# Designing a minibinder for a DUF4404 family protein

The target is a DUF4404 family protein from Gammaproteobacteria.

Target sequence: MANEELLAHIERVRTELVAAKNISPEDRDLVGILMTDIVAHLTEEESDEQARGNLSDRLRKQVTNLEVDHPKLAGAFERMINMLASLGI

Starting binder sequence: SERKLRRVLKQLRREQEKVLKEILERSANAEEAHAAYKEFEKYLLEYAREQAGDDEEMFDRFEIVIALLDLPAEFMINMYFEEKAAAQ

Computed backbone of the complex, before any changes:
Amino acid sequence: MANEELLAHIERVRTELVAAKNISPEDRDLVGILMTDIVAHLTEEESDEQARGNLSDRLRKQVTNLEVDHPKLAGAFERMINMLASLGI
Amino acid sequence: SERKLRRVLKQLRREQEKVLKEILERSANAEEAHAAYKEFEKYLLEYAREQAGDDEEMFDRFEIVIALLDLPAEFMINMYFEEKAAAQ
Repeated sequence: MANEELLAHIERVRTELVAAKNISPEDRDLVGILMTDIVAHLTEEESDEQARGNLSDRLRKQVTNLEVDHPKLAGAFERMINMLASLGI
Repeated sequence: SERKLRRVLKQLRREQEKVLKEILERSANAEEAHAAYKEFEKYLLEYAREQAGDDEEMFDRFEIVIALLDLPAEFMINMYFEEKAAAQ
């Protein structure tokens, strides 16, 4: 149930990423950093809780910046990030 | 079990980074790289099943991380070959 919902959000991000056209070099860098930060969050061993909070804030700021030119892609990332947080992943 | 989960997740990421680099170096084009990565993904899922055994919750976590690793891999493959084509 919850895992199926998360996988669906991940697939939505993939679909929007493929569909996005004319991604500027700046937004390509944003997407790369965003994905790297998400993977690092899920696979890194212990960091202090302040480092985790800072990562969450950084992810949401990056989504906000991406939303300017790519609102559907940013929305997909936001929903995926929210689901990860709600599952404690 | 929590320690095992984190250890395997770290291994999945490390293997993905290593193999993606090799795929980009070996592949002539994006289509070939995507096909090679798809075969690697099958290997990751088999490895994840082996590590989880009959612990379905652990396997589900591995599946999630593998799906998340696919995003940067597909993105990197496309960018790499776009840049290579543009550099002619």

All structures and binding outcomes described here are computational predictions, not experimental measurements.

## Variant 1

Q: The starting binder is the first parent, meaning the best design so far. How does it respond to D70→S and N78→D, both in helix 3?

A: The pair gives a predicted gain and becomes the parent. D70 has no steady contact, whereas S70 hydrogen-bonds to target R14. Position 78 makes no lasting contact either way, and binder D60 loses its hydrogen bond to target N3. The serine's new bond may explain the gain, but neither mutation is tested alone.

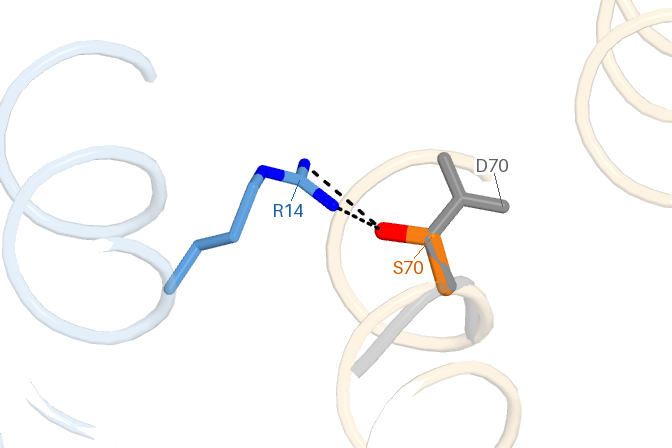
D70→S beside target R14, with the old side chain gray, the new one orange and the target's residues blue. Throughout, dashed lines are the polar contacts of just the one model drawn; the text goes by what most predictions agree on, which may be fewer bonds.

## Variant 2

Q: What follows from L9→K in the binder's helix 1 and P72→L in helix 3?

A: The calculation favors this variant, and both mutations carry forward. K9 trades leucine's contact with target T43 for a hydrogen bond to the backbone of target L42. L72 keeps proline's contact with target M35 and extends to V39. Binder I64 now reaches target L7, while binder L71 leaves target I10 and gains L17 and M35. Wider nonpolar coverage or the lysine's bond could be responsible.

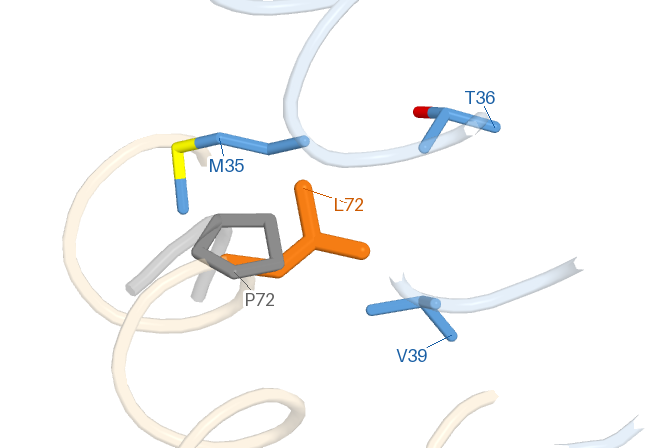
P72→L with target M35, T36 and V39.

## Variant 3

Q: How does the binder fare with R6→Y and R13→Y in helix 1?

A: The result is a predicted loss, so the parent stays. Y6 adds target E44 to an existing contact with E45. Y13 still lies against target V39 and T43, but gives up the arginine's contact with A40, hydrogen bond to T43 and salt bridge with E44. Removing two positive charges beside these glutamates may be costly.

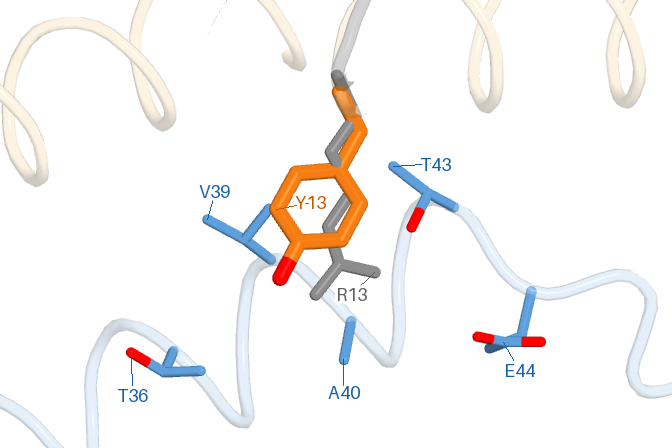
R13→Y with target T36, V39, A40, T43 and E44.

## Variant 4

Q: What is the effect of F75→H in the binder's helix 3?

A: It is predicted to be advantageous and enters the parent. Histidine keeps phenylalanine's contacts with target L17, R28, V31 and M35, loses G32, and adds a hydrogen bond to the backbone of R28. The site appears to suit a compact ring that can both pack and donate a hydrogen bond. Elsewhere, binder K9 gains target T43 and binder L71 loses target L17.

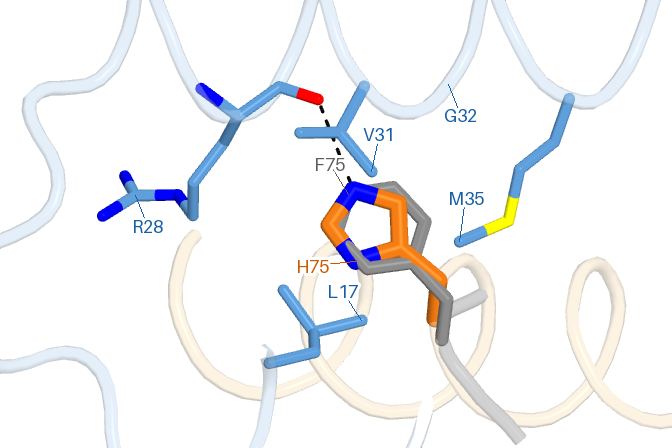
F75→H among target L17, R28, V31, G32 and M35.

## Variant 5

Q: What happens when the binder's helix 3 takes L68→M, E74→D, E82→F and K84→L together?

A: A predicted gain makes this variant the parent. M68 retains target I38, L42 and M80 and exchanges I10 for M35 and V39. Binder L71 regains target I10 as binder I64 loses it. D74 preserves the salt bridge with target R14, F82 replaces a salt bridge to target R28 with packing, and position 84 has no steady contact. Flexible methionine may fit the nonpolar surface better, though no single mutation can be credited.

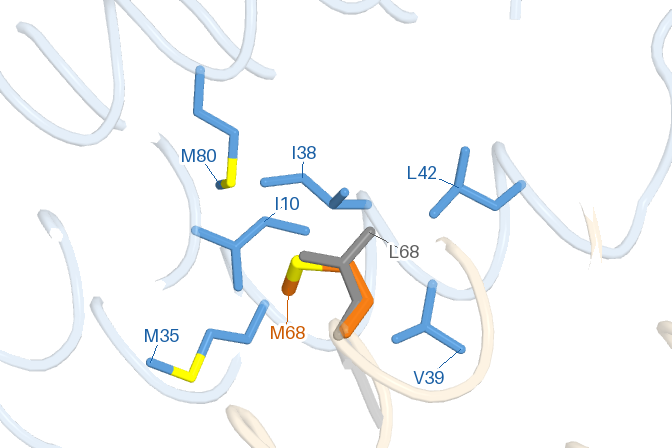
L68→M among target I10, M35, I38, V39, L42 and M80.

## Variant 6

Q: What does L72→E do in the binder's helix 3?

A: It is predicted to be tolerated, without displacing the parent. Glutamate maintains the contact with target M35, reaches V39 and hydrogen-bonds to T36. Meanwhile, binder R13 loses its contact with target A40 and its polar bonds to T43 and E44. These changes may offset each other, and position 72 seems able to hold a charge.

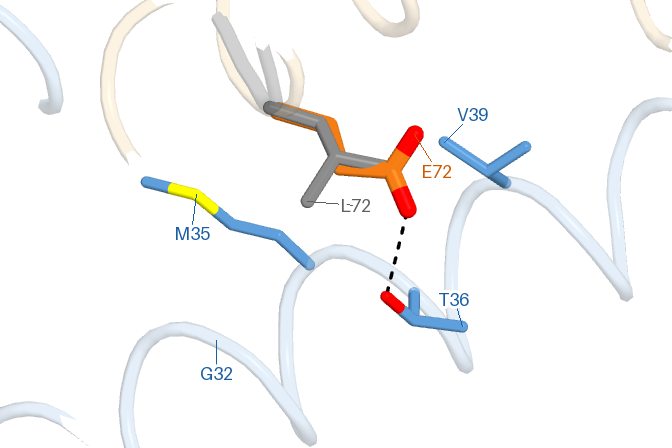
L72→E with target G32, M35, T36 and V39.

## Variant 7

Q: How do I64→W and M68→I, a turn apart on the binder's helix 3, affect the design?

A: The pair is disfavored by the calculation and set aside. W64 keeps target N3, L6 and L7, adds L87 and I89, and hydrogen-bonds to N3. I68 gains target I10 but loses M35 and V39. Binder R61, E63 and L71 lose their links to target I89, N3 and I10, respectively. Bulky tryptophan may displace its neighbors, or branched isoleucine may fit less well than methionine.

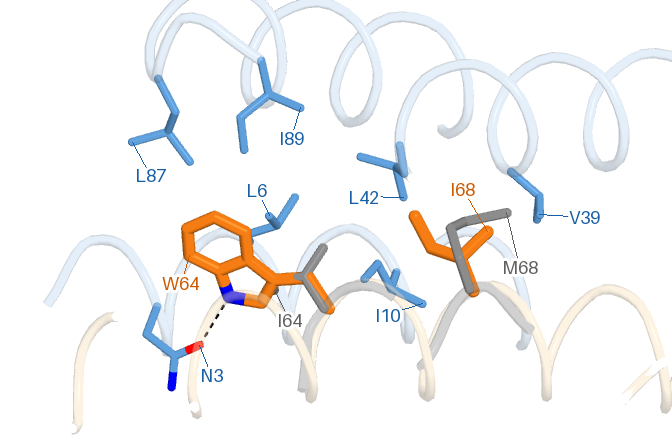
I64→W and M68→I with target N3, L6, I10, V39, L42, L87 and I89.

## Variant 8

Q: What comes of L71→Y in the binder's helix 3?

A: It brings a large predicted loss and is dropped. Leucine sits among target I10, V13, R14 and M35. Tyrosine keeps I10 and R14 and hydrogen-bonds to E11, but leaves V13 and M35. Binder I64 gains target L42, while binder R61, E63 and A67 lose their links to target I89, N3 and I10. The ring probably cannot fit leucine's space, and its new bond does not compensate.

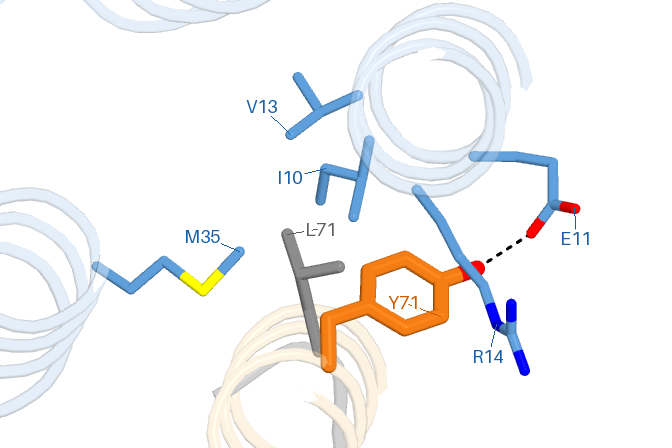
L71→Y with target I10, E11, V13, R14 and M35.

## Variant 9

Q: How does the calculation treat I64→K in the binder's helix 3?

A: This mutation is predicted to be severely damaging, and the parent stands. Lysine stays against target N3 and L6 but loses L7. Binder R61 also parts from target I89, and binder A67 from target I10. The likely cost is a charge placed among nonpolar side chains with no salt bridge to stabilize it.

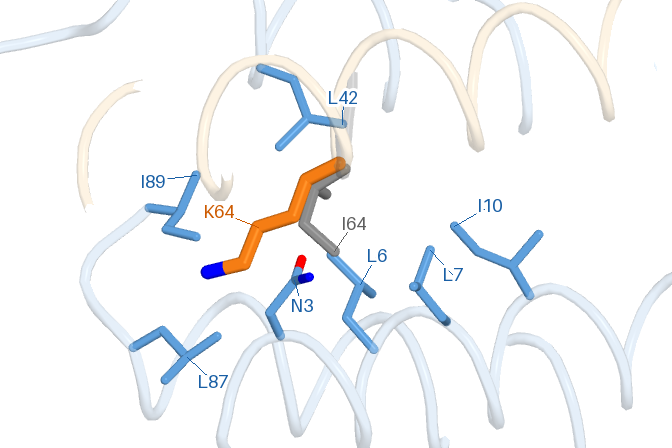
I64→K with target N3, L6, L7, I10, L42, L87 and I89.

## Variant 10

Q: What changes with R13→H in the binder's helix 1?

A: The prediction is essentially unchanged, so R13 stays. Histidine preserves the contacts with target V39 and T43, including the hydrogen bond to T43, but loses A40 and the salt bridge with E44. That salt bridge therefore seems dispensable, and its loss alone is unlikely to explain variant 3.

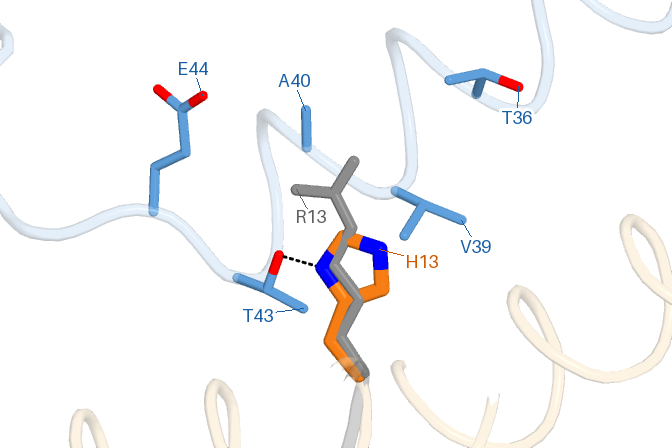
R13→H with target T36, V39, A40, T43 and E44.

## Variant 11

Q: What results from R6→K in the binder's helix 1, with R61→K, H75→Y and D78→N in helix 3?

A: Together they give a predicted loss and are discarded. K6 loses a marginal contact with target E45, K61 loses target I89, and position 78 remains without a partner. Y75 still hydrogen-bonds to the backbone of target R28, but packs against G32 in place of R28. Binder F82 also loses that arginine. Poorer packing around it may contribute, although the mutations cannot be separated.

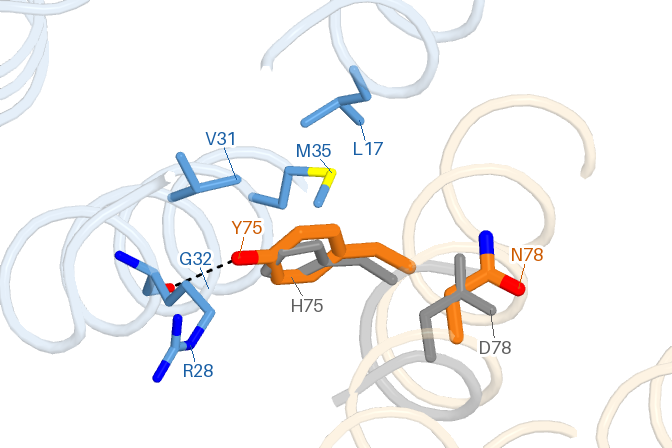
H75→Y and D78→N, shown with target L17, R28, V31, G32 and M35.

## Variant 12

Q: Where do R6→Y in the binder's helix 1 and F82→R in helix 3 leave the design?

A: The combination is predicted to be tolerated, and the parent is retained. Y6 rests against target E44 and E45, where arginine only grazes E45. R82 still touches target R28, despite bringing like charges close. Unless the effects cancel, both positions are permissive, which points tentatively to R13→Y as the liability in variant 3.

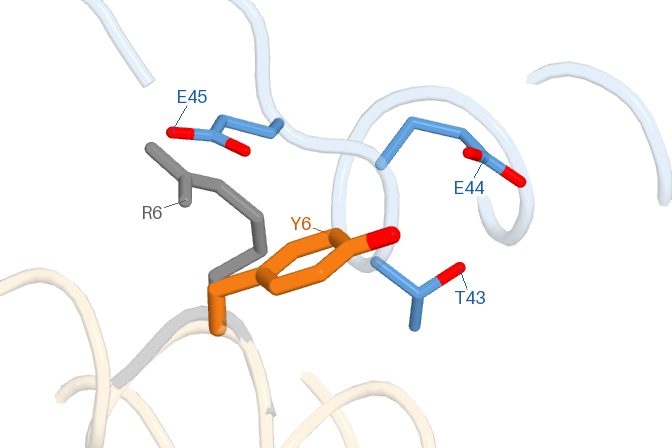
R6→Y with target T43, E44 and E45.

## Variant 13

Q: What is the outcome of R13→S in the binder's helix 1, plus D60→E, R61→L and L71→V in helix 3?

A: The calculation disfavors the set, so none is kept. S13 retains only packing against target T43. E60 adds a hydrogen bond to target N3, while binder E63 loses its own. L61 merely brushes target N3 and I89. V71 keeps target R14 and M35 but loses I10 and V13, and binder H75 loses target L17. Shorter side chains at 13 and 71 plausibly leave too much surface uncovered.

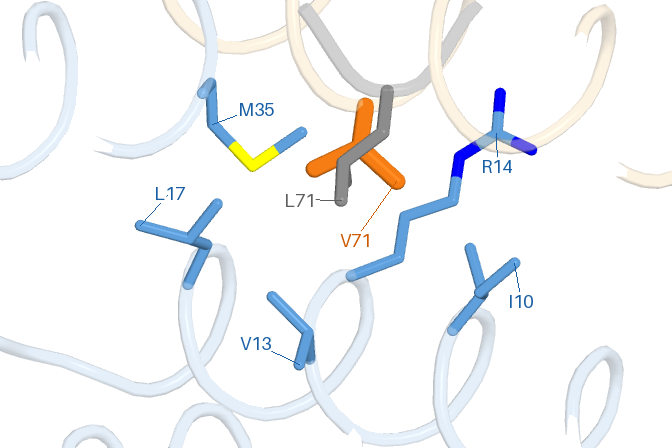
L71→V with target I10, V13, R14, L17 and M35.

## Variant 14

Q: How does F82→D, near the end of the binder's helix 3, compare with the parent?

A: It is neutral in the calculation and is not adopted. Aspartate stays against target R28 and forms a salt bridge with it, while binder R13 loses its hydrogen bond to target T43. With aromatic, positive and negative residues all faring similarly, position 82 seems to contribute little.

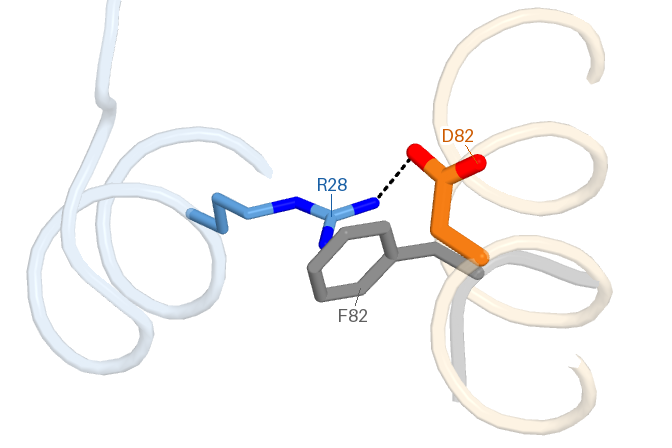
F82→D beside target R28.

## Variant 15

Q: What does V65→Y in the binder's helix 3 bring?

A: There is no clear predicted gain or loss, so V65 remains. Valine only skims target L42 and T43, whereas tyrosine lies against V39, L42 and T43 and hydrogen-bonds to T43. Binder R13, however, loses target A40 and T43, hydrogen bond included. Tyrosine seems to take over surface that the binder already covers.

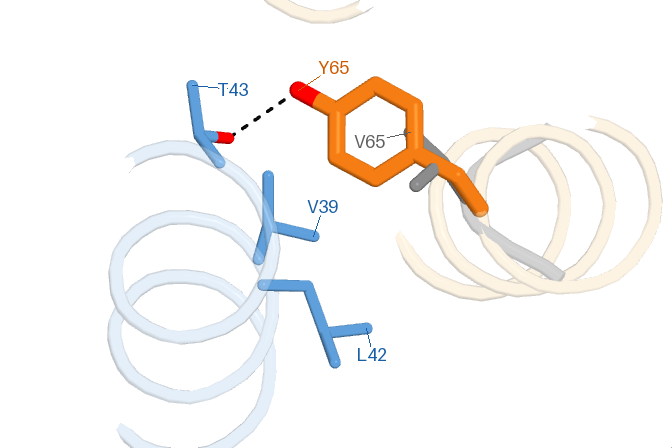
V65→Y with target V39, L42 and T43.

## Variant 16

Q: How do K10→R in the binder's helix 1 and D60→N in helix 3 play out?

A: The pair is predicted to be tolerated, leaving the parent in place. K10 grazes target T43 and E44, and R10 grazes only T43. N60 touches target N3 just as aspartate does. These conservative mutations alter little, and the contact with N3 apparently needs no negative charge.

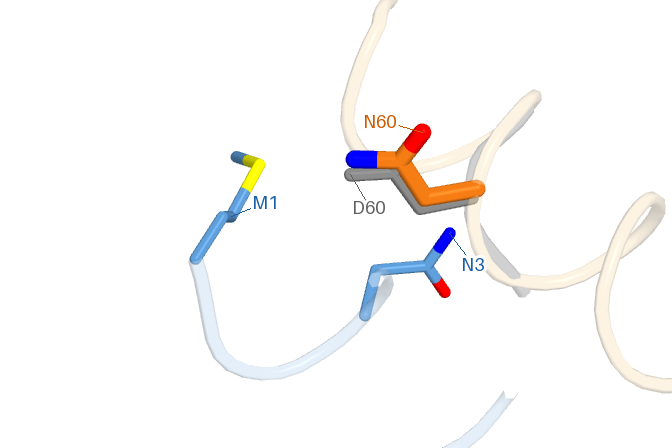
D60→N with target M1 and N3.

## Variant 17

Q: What is the consequence of H75→L in the binder's helix 3?

A: It is predicted to be damaging, so histidine stays. Leucine keeps target V31 and M35 but loses L17, R28 and the backbone hydrogen bond. A new contact between binder M68 and target L84 does not make up for this. Alongside the phenylalanine and tyrosine variants, this suggests that both histidine's shape and its hydrogen bond matter.

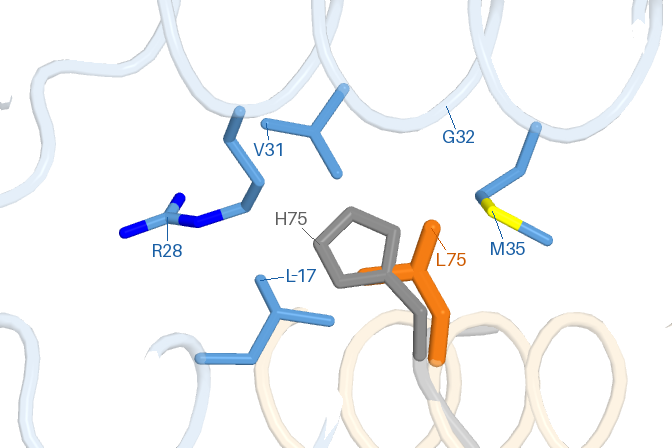
H75→L among target L17, R28, V31, G32 and M35.

## Variant 18

Q: How does the binder respond to Q51→K in helix 2 and A67→K in helix 3?

A: The calculation finds little difference, and the parent is kept. Position 51 has no steady contact in either form. K67 touches target L7 in place of I10. Binder I64 shifts from target L7 to L42, and binder E63 loses its hydrogen bond to target N3. Lysine may be easier to accommodate at 67 than at 64 because its charged tip can reach solvent.

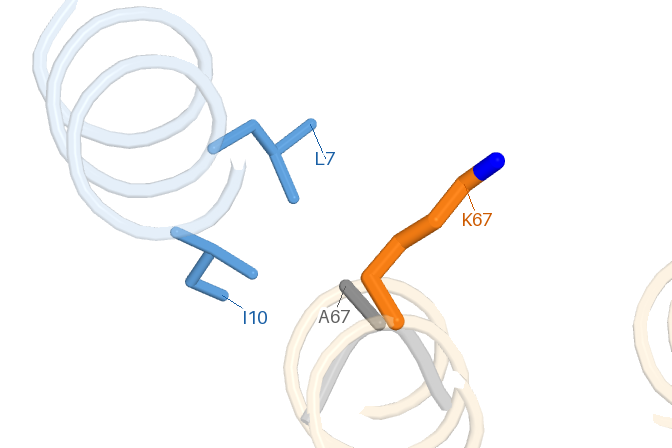
A67→K with target L7 and I10.

## The final design

Variant 5 is the best overall, a large predicted gain over the start, with a confidently modelled interface. It carries L9→K, L68→M, D70→S, P72→L, E74→D, F75→H, N78→D, E82→F and K84→L.

Final binder sequence: SERKLRRVKKQLRREQEKVLKEILERSANAEEAHAAYKEFEKYLLEYAREQAGDDEEMFDRFEIVIAMLSLLADHMIDMYFFELAAAQ

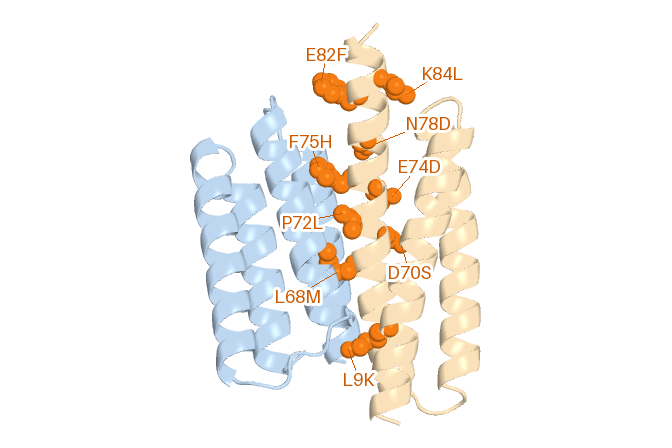
The final complex, with the target pale blue, the binder pale orange and side chains that differ from the start as orange spheres.

## What this target wants from a binder

The predictions favor a helix that lays medium-sized nonpolar side chains along the target's helices. Binder I64 covers target L6 and L7, binder M68 meets target M35, I38, V39, L42 and M80, and binder L71 fits among target I10, V13, R14 and M35. At binder position 75, they favor histidine, which packs against target L17, V31 and M35 while hydrogen-bonding to the backbone of R28.

Polar contacts flank this core. Binder D74 pairs with target R14, and binder K9 bonds to the target's L42 backbone and E45, though neither is tested alone. At binder position 13, arginine and histidine both serve, reaching target V39 and T43. Binder positions 65, 72 and 82 accept quite different side chains, and added polar bonds there bring no clear predicted gain.

The calculation most strongly disfavors lysine at binder position 64 and tyrosine at 71, and it also disfavors leucine at 75. Tryptophan at 64, isoleucine at 68, valine at 71, tyrosine at 75, and tyrosine or serine at 13 warrant caution, although their predicted losses all come in combination with other mutations.